Target: carboxymuconolactone decarboxylase-like domain-containing protein from Sphingomonadales (the sequence may be one domain of it).

Target sequence: MTGPGLAPLADGDIPESLAQVIEAWPYKLHRTLAHSPGTLLKWLPFGEHILRENTLPFREREIAILRVGWNAACAYEWGMHSMVARGGGFEDADFEALCVGAGSEHWAQAEAAIVAGVDDMQARWTISEGVWARLSEHYAPDQLVDLIWLTGNFATISLQLNALRVPLEDGLPPLPEDQPHYTRANRS

Starting binder sequence: MKYLIGIVQMLKFSAANYKSLSKQGKKTIKENYPELEKIAKKIKKGEATEEDLKKVWKILEPIIDV

Predicted structure:
């Protein structure tokens, strides 16, 4: 799917209300979301909280975020998060398993449940009974709620990036393209 | 080494996008530049330690992770 989308706002077009936000986060994502200043102002504190202060540990958060981006075929989300994840200890086998999905033998049981949960949420708009049982064996109620917030938040970000055709930042690791990406949103 | 590829990617990303970084991101890089340069040289020579790589991650991750 191609088209012009919405261009990221240049410095001269940034509303005064967003000056501090764009100063802190000058990326093309934020500059494009700046076309709706009020929403960006309200979303950003929540987005930073769910990313940085999530009750899930770093590894589970990045697994969920990367699986969302892969399912959505979102090169921007994949590139930004795969770079940080790899610097934080993710290895080639982790990225290979992210492309395979929950059935990969690479995953610990808890990690496979995260991937399965993300896939359910993006494809079914719920978590199936069996996957919920697996997640509940490993994660506390606050972590389960935060997994759902995290998945929904980054599915929303992937939607914004894709629908608005936000250009990639320079030098991002590429989205793997050797397998089809799956969600109902991705099937048109 | 486990962290190396990702840290190299983060260093390259920050360099390629330096002029577009926030004022705070630029300040963070400027304040830490001697250490980042030292570690970058160690990486090129194959001498970087895990401690070196984790230090780069701590400096750059807050700038990049969105």
């Amino acid at each position: 799917m191609t088209g012009p989308g919405l261009a990221p706002l240049a410095d001269g077009d940034i509303p005064e209300s967003l000056a501090q936000v764009i100063e802190a986060w000058p990326y093309k994502l934020h500059r494009t979301l700046a076309h709706s200043p009020g929403t960006l102002l309200k979303w950003l504190p929540f987005g930073e909280h769910i990313l940085r202060e999530n009750t899930l540990p770093f590894r589970e958060r990045e697994i969920a975020i990367l699986r969302v981006g892969w399912n959505a075929a979102c090169a921007y989300e994949w590139g930004m998060h795969s770079m940080v994840a790899r610097g934080g200890g993710f290895e080639d086998a982790d990225f290979e398993a992210l492309c395979v999905g929950a059935g990969s033998e690479h995953w610990a049981q808890a990690e496979a449940a995260i991937v399965a949960g993300v896939d359910d949420m993006q494809a079914r708009w719920t978590i199936s009974e069996g996957v919920w049982a697996r997640l509940s064996e490993h994660y506390a109620p606050d972590q389960l709620v935060d997994l759902i917030w995290l998945t929904g938040n980054f599915a929303t970000i992937s939607l914004q990036l894709n629908a608005l055709r936000v250009p990639l930042e320079d030098g991002l690791p590429p989205l793997p393209e050797d397998q089809p990406h799956y969600t109902r949103a991705n099937r048109s | 080494m486990k962290y190396l590829i990702g840290i190299v990617q983060m260093l390259k990303f920050s360099a390629a996008n330096y002029k577009s970084l926030s004022k705070q991101g630029k300040k963070t890089i400027k304040e830490n530049y001697p250490e980042l340069e030292k570690i970058a040289k160690k990486i090129k020579k194959g001498e970087a330690t895990e401690e070196d790589l984790k230090k780069v991650w701590k400096i750059l991750e807050p700038i990049i992770d969105v």

All structures and binding outcomes below are computed by models; none is a laboratory measurement.

## Candidate 1

The starting design is the first incumbent. Candidate 1 carries Q9→L + M10→N, neighbors in the binder's helix 1 that both pack against target M83. How does binding respond?

Prediction: binding is far weaker, so the starting design remains the incumbent. The model gives no reliable pose, leaving no new contacts to read. One inference is that M10's long nonpolar side chain suits M83 better than short, polar asparagine.

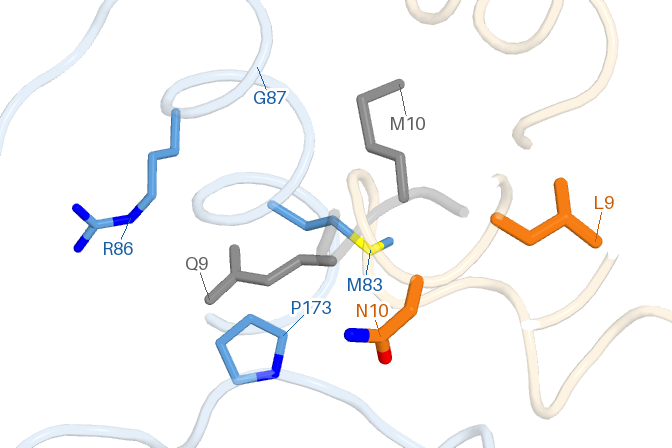
Close-up of Q9→L and M10→N laid onto the incumbent's pose, with the old side chains gray, the new ones orange and target residues M83, R86, G87 and P173 blue. Here and below, any dashes link polar atoms that lie close in one sampled model; the description keeps to bonds found in a majority of the models.

## Candidate 2

N17→Y + E61→S is tried on the starting design. In helix 1, the side chain of N17 hydrogen-bonds to the backbone of target D170. In helix 3, E61 forms a salt bridge with target R52. What happens when both change?

Prediction: the pair is strongly disfavored by the calculation and is not kept. Again the pose is too uncertain to show what Y17 or S61 touches. Serine carries no charge to pair with R52, which may be part of the cost.

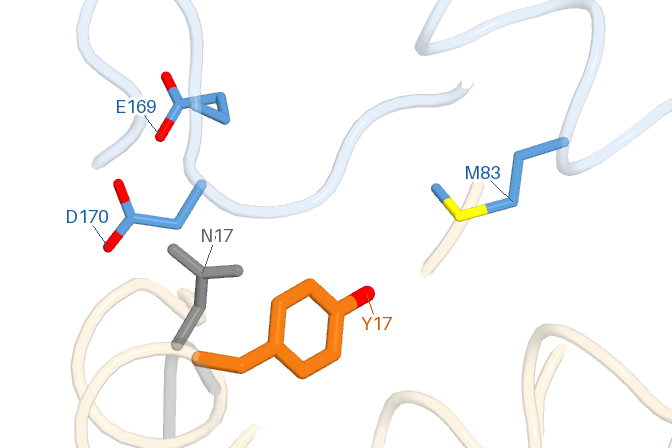
Close-up of N17→Y laid onto the incumbent's pose, with target residues M83, E169 and D170.

## Candidate 3

The next candidate on the starting design is G6→R + F13→W + E61→L. In helix 1, G6 only grazes target M83, R86 and G87, while F13 packs among Y27, M80, M83, E169 and L172. E61 holds its salt bridge with R52. Is this trio an improvement?

Prediction: binding is weaker, and the incumbent stands. The new contacts cannot be read with confidence. Arginine and tryptophan both add bulk where the binder already lies against the target, so crowding is a possible reason.

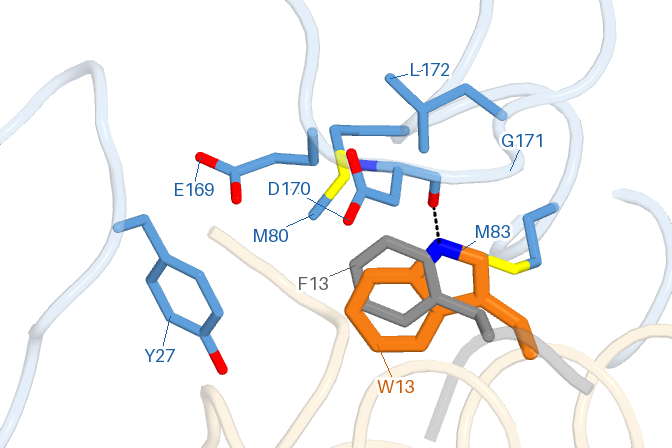
Close-up of F13→W, with target residues Y27, M80, M83, E169, D170, G171 and L172.

## Candidate 4

The same three positions change differently: G6→D + F13→I + E61→K, still on the starting design. The old contacts are those just described: a light touch from G6, a broad nonpolar one from F13 and a charge pair from E61. Does this set fare any differently?

Prediction: binding is far weaker, and the set is dropped. No dependable pose emerges. K61 would place a positive charge where E61 met positively charged R52, so repulsion is a plausible contributor, though the three mutations cannot be separated.

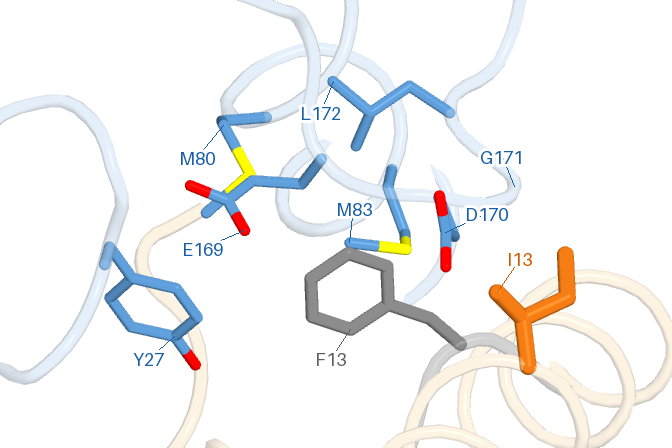
Close-up of F13→I laid onto the incumbent's pose, with target residues Y27, M80, M83, E169, D170, G171 and L172.

## Candidate 5

Now W57→F + D65→L on the starting design. W57, in helix 3, packs on target F58, V84, G87 and G88. D65, in the tail after that helix, packs on L51 and V84, makes a backbone hydrogen bond to R52 and lies near E62, which has the same charge. What does the pair do?

Prediction: binding is far stronger, and both mutations carry forward in a new incumbent. F57 keeps all of W57's contacts. L65 keeps the backbone bond to R52 and packs on M80, H81 and V84. Losing the like charge beside E62 probably helps, but the pair is not tested separately.

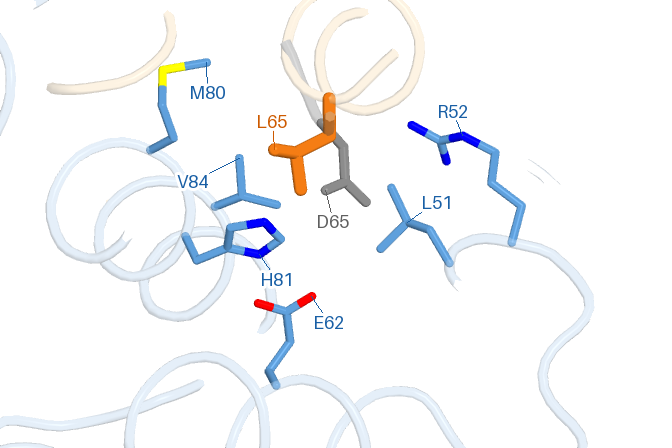
Close-up of D65→L, with target residues L51, R52, E62, M80, H81 and V84.

## Candidate 6

F13→W + L21→E + L65→K is built on the incumbent with F57 and L65. F13 fills its site among target Y27, M80, M83, E169 and L172; L21, in the loop after helix 1, lightly touches P26 and Y27; L65 packs on M80, H81 and V84. Where does this lead?

Prediction: the calculation strongly disfavors it, and the incumbent is unchanged. The pose is unreliable. Charged K65 is likely a poorer match than leucine for nonpolar M80 and V84, though its share of the loss is unknown.

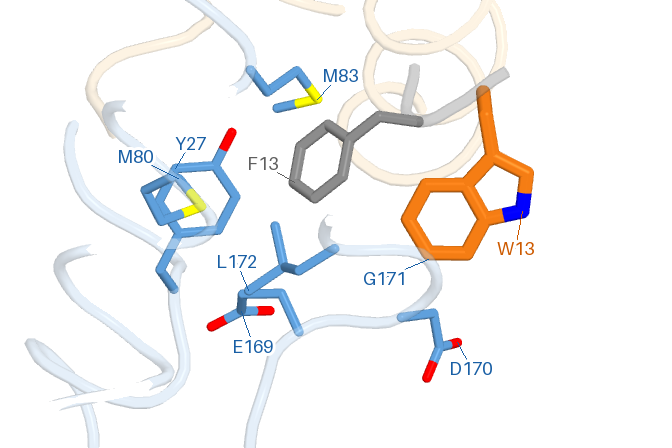
Close-up of F13→W laid onto the incumbent's pose, with target residues Y27, M80, M83, E169, D170, G171 and L172.

## Candidate 7

K12→R + Q24→K + K30→R alters helix 1 once and helix 2 twice. None of the old residues has a steady contact with the target. Does binding move at all?

Prediction: binding is essentially unchanged, and the mutations are not carried forward. The new side chains also lack steady target contacts, which fits the flat result.

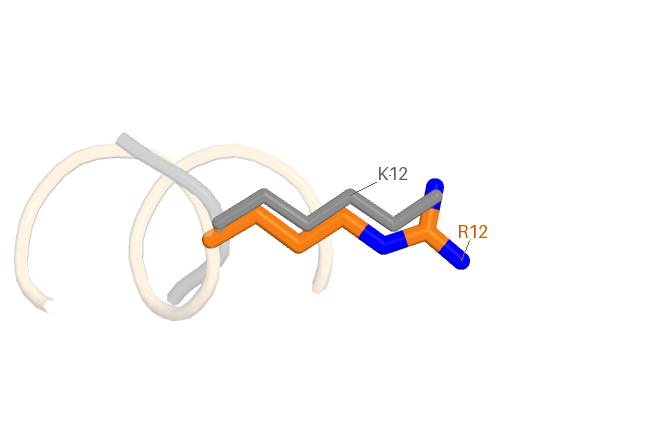
Close-up of K12→R, where no target residue is close enough to be drawn.

## Candidate 8

E61→Q + L65→D changes the end of helix 3 and the tail. On the incumbent, E61 pairs with target R52, and L65 packs on M80, H81 and V84. Can polar replacements serve here?

Prediction: binding is weaker, so E61 and L65 stay. Q61 merely grazes F58 and R61. D65 gains a salt bridge with R61 but keeps only V84 as a packing partner and sits near like-charged E62. That repulsion, with the lost nonpolar contact, is a likely cost.

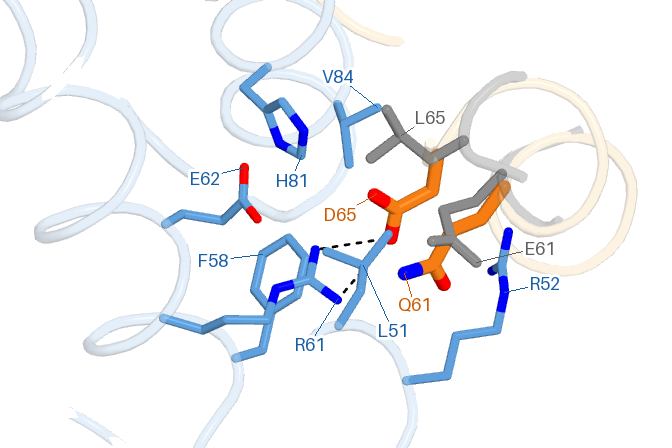
Close-up of E61→Q and L65→D, with target residues L51, R52, F58, R61, E62, H81 and V84.

## Candidate 9

Q9→H + F13→A + E61→N touches three contact positions: Q9 packs on target M83, F13 on its mostly nonpolar surroundings, and E61 pairs with R52. How does the incumbent compare?

Prediction: the incumbent is far ahead and stays. No trustworthy pose is available for the candidate. Alanine lacks phenylalanine's aromatic ring, so lost nonpolar contact at position 13 is a reasonable inference, but not an isolated one.

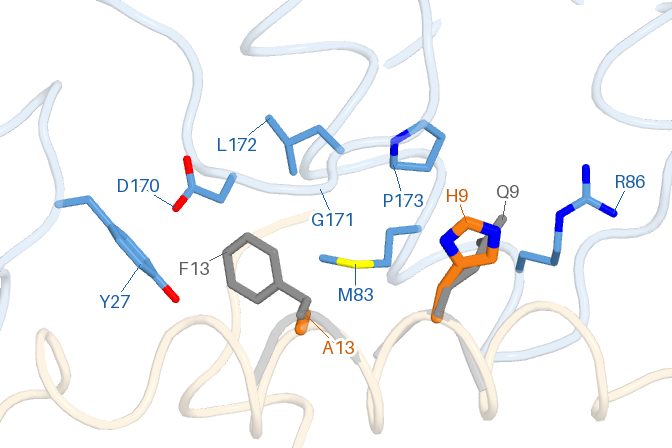
Close-up of Q9→H and F13→A laid onto the incumbent's pose, with target residues Y27, M83, R86, D170, G171, L172 and P173.

## Candidate 10

F13→T + S20→A + S22→N combines the F13 site with the end of helix 1 and the following loop. S20 grazes target P26, and S22 packs on A24. What is the net effect?

Prediction: binding is far weaker, and none of the three is kept. The model cannot place the new side chains confidently. Threonine is smaller and more polar than phenylalanine, a probable handicap beside M80 and M83.

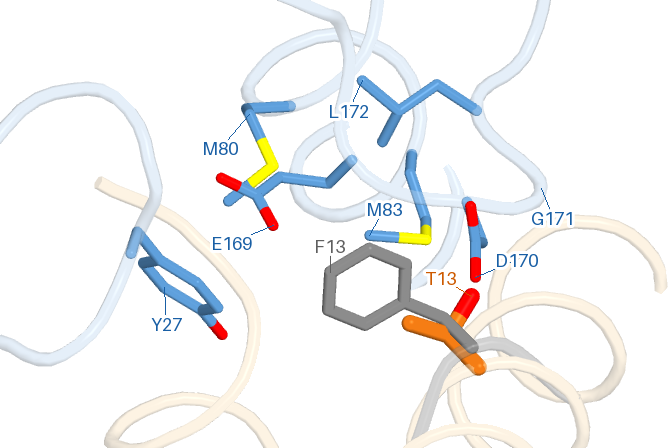
Close-up of F13→T laid onto the incumbent's pose, with target residues Y27, M80, M83, E169, D170, G171 and L172.

## Candidate 11

S22→G + V66→A trims two loop residues. S22 packs on target A24; V66, the last residue, packs on W25 and Y27 and makes a backbone hydrogen bond to W25. Does trimming matter?

Prediction: hardly; binding is about level, and the incumbent is retained. G22 lightly meets E23 and P26, while A66 packs on W25 and H30 without the backbone bond. Small side chains seem tolerable here, at least as a pair.

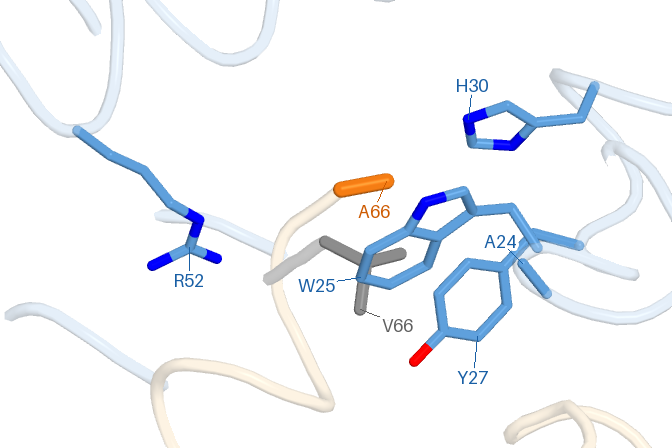
Close-up of V66→A, with target residues A24, W25, Y27, H30 and R52.

## Candidate 12

M10→I + K23→R + P62→A spans all three helices. M10 packs on target M83 and V84, K23 packs on E23 and forms a salt bridge with it, and P62 grazes R52. Does the incumbent gain from this set?

Prediction: no; binding is far weaker, and the set is discarded. I10 keeps M83 but loses V84, R23 keeps both interactions with E23, and A62 gains a backbone hydrogen bond to R52. Elsewhere, I7 loses G87 and E61 loses its salt bridge with R52. That lost charge pair may matter most.

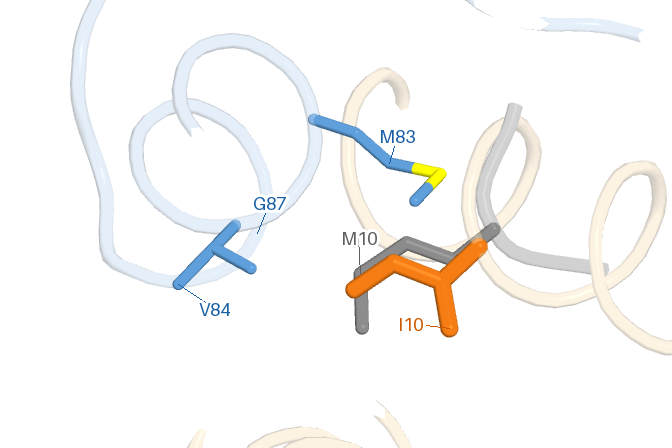
Close-up of M10→I, with target residues M83, V84 and G87.

## Candidate 13

S22→G returns, now with P62→Q. On the incumbent, S22 packs on target A24 and P62 barely reaches R52. Does the new partner change the picture?

Prediction: binding is weaker, and neither mutation is adopted. G22 and Q62 gain backbone hydrogen bonds to E23 and R52, and V66 reaches L29. However, N17 loses its bond to D170, K23 its salt bridge with E23, and I64 its backbone bond to Y27. Those losses may outweigh the gains. Candidate 11 casts more suspicion on P62→Q than on S22→G, without proving it.

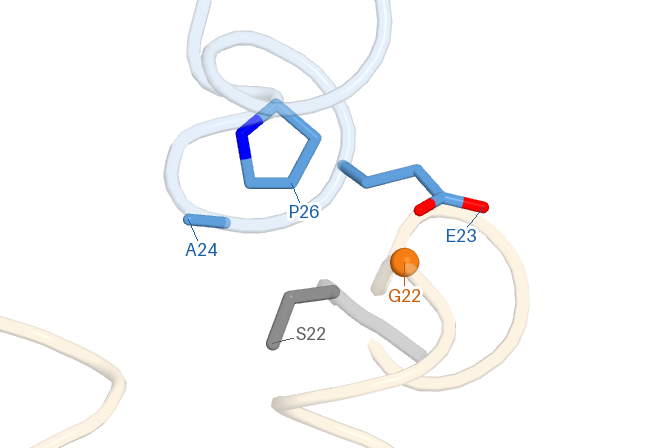
Close-up of S22→G, with target residues E23, A24 and P26.

## Candidate 14

Y3→N + I5→Q + Q9→V runs along helix 1. Y3 packs on target G88 and G89, I5 on R86, and Q9 on M83. Is the rewritten face better?

Prediction: it is disfavored by the calculation, and the incumbent holds. N3 shifts to G87, packing there and using its side chain to hydrogen-bond to the backbone. Q5 and V9 keep their old partners, but I64 loses its packing on M83, a nonpolar loss that may contribute.

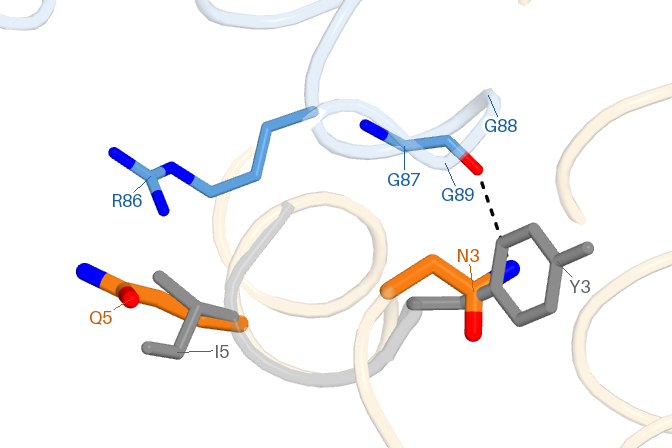
Close-up of Y3→N and I5→Q, with target residues R86, G87, G88 and G89.

## Candidate 15

Y3→F + I63→L is a gentler pair. Y3 packs on target G88 and G89 from helix 1; I63, in helix 3, grazes Y27. Do such similar side chains make a difference?

Prediction: yes; binding is weaker, and the pair is rejected. F3 keeps both glycines, and L63 gains a backbone hydrogen bond to Y27. S22 and K23 gain hydrogen bonds to E23, while K23's salt bridge, I64's bond to Y27 and V66's packing on Y27 disappear. These mixed changes do not clearly explain the result.

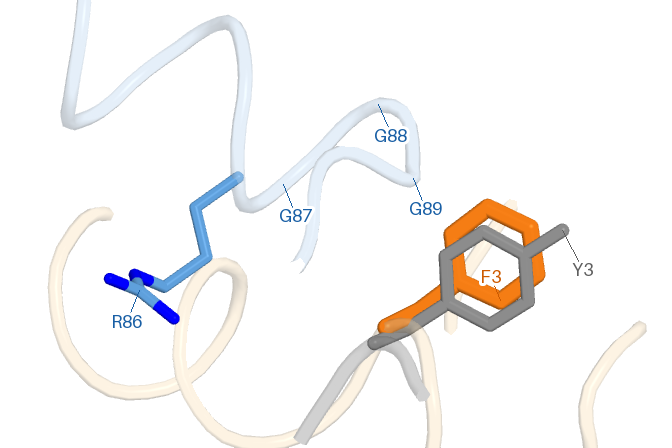
Close-up of Y3→F, with target residues R86, G87, G88 and G89.

## Candidate 16

Y3→H + E51→A + L65→R acts on the same incumbent. Y3 packs on target G88 and G89, E51 in helix 3 has no steady target contact, and L65 packs on M80, H81 and V84. What follows?

Prediction: binding is far weaker, and the incumbent survives. H3 keeps both glycines, and A51 still touches nothing steadily. R65 gains a salt bridge with E62 but lies near like-charged R52 and R61, so repulsion may offset that gain.

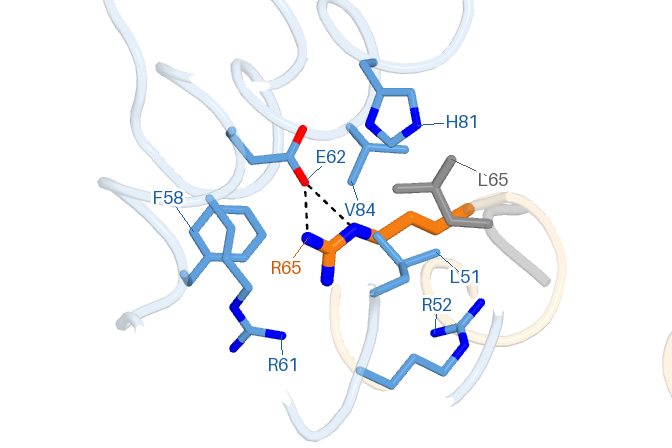
Close-up of L65→R, with target residues L51, R52, F58, R61, E62, H81 and V84.

## Candidate 17

S14→V + K30→R + D52→E places one mutation in each helix. None of the old residues has a steady target contact. Can such changes register?

Prediction: they do; binding is stronger, and all three carry forward. The new residues still make no steady target contact, so the interface does not explain the gain. An effect on the binder's own fold is possible, but unproven.

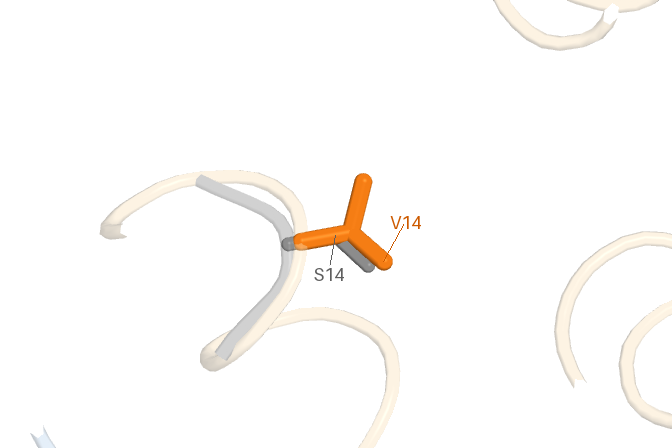
Close-up of S14→V, where no target residue is close enough to be drawn.

## The final design

Candidate 17 is the best overall. It differs from the starting design by S14→V + K30→R + D52→E + W57→F + D65→L, and its predicted binding is far stronger.

Final binder sequence: MKYLIGIVQMLKFVAANYKSLSKQGKKTIRENYPELEKIAKKIKKGEATEEELKKVFKILEPIILV

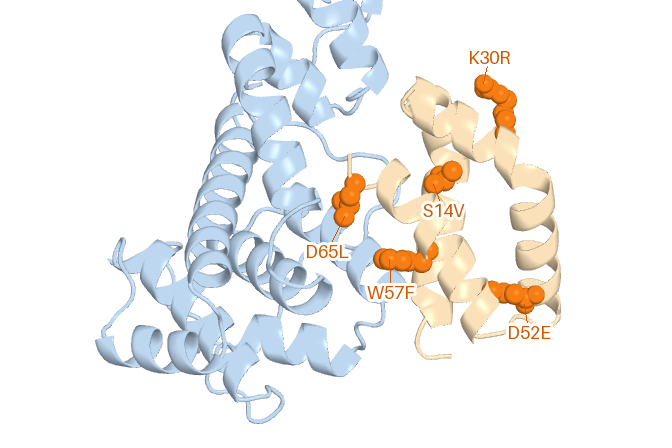
The whole final complex, with the target pale blue, the binder pale orange and the side chains that differ from the start shown as orange spheres.

## What this target wants from a binder

The predictions favor a mostly nonpolar surface with a few well-placed polar partners. At position 13, phenylalanine suits the site formed by target Y27, M80, M83, E169 and L172; candidates with tryptophan, isoleucine, alanine or threonine all fare worse, though always alongside other mutations. M10 and I64 add nonpolar contact around M83 and V84, and F57 covers F58, V84, G87 and G88.

Position 61 appears to need a negative charge facing R52: every candidate replacing E61 is weaker, again in combination. At position 65, leucine is favored near M80, H81 and V84, while candidates with lysine, aspartate or arginine there lose ground. Y3 is best left alone on present evidence, although even its aromatic replacements were never tested singly.

The loop at S22 and the tail at V66 tolerate trimming together. Avoid like charges near R52, R61 and E62, and avoid giving up nonpolar contact around M80 and M83. Residues away from the target deserve attention too, since candidate 17 gains without a new contact.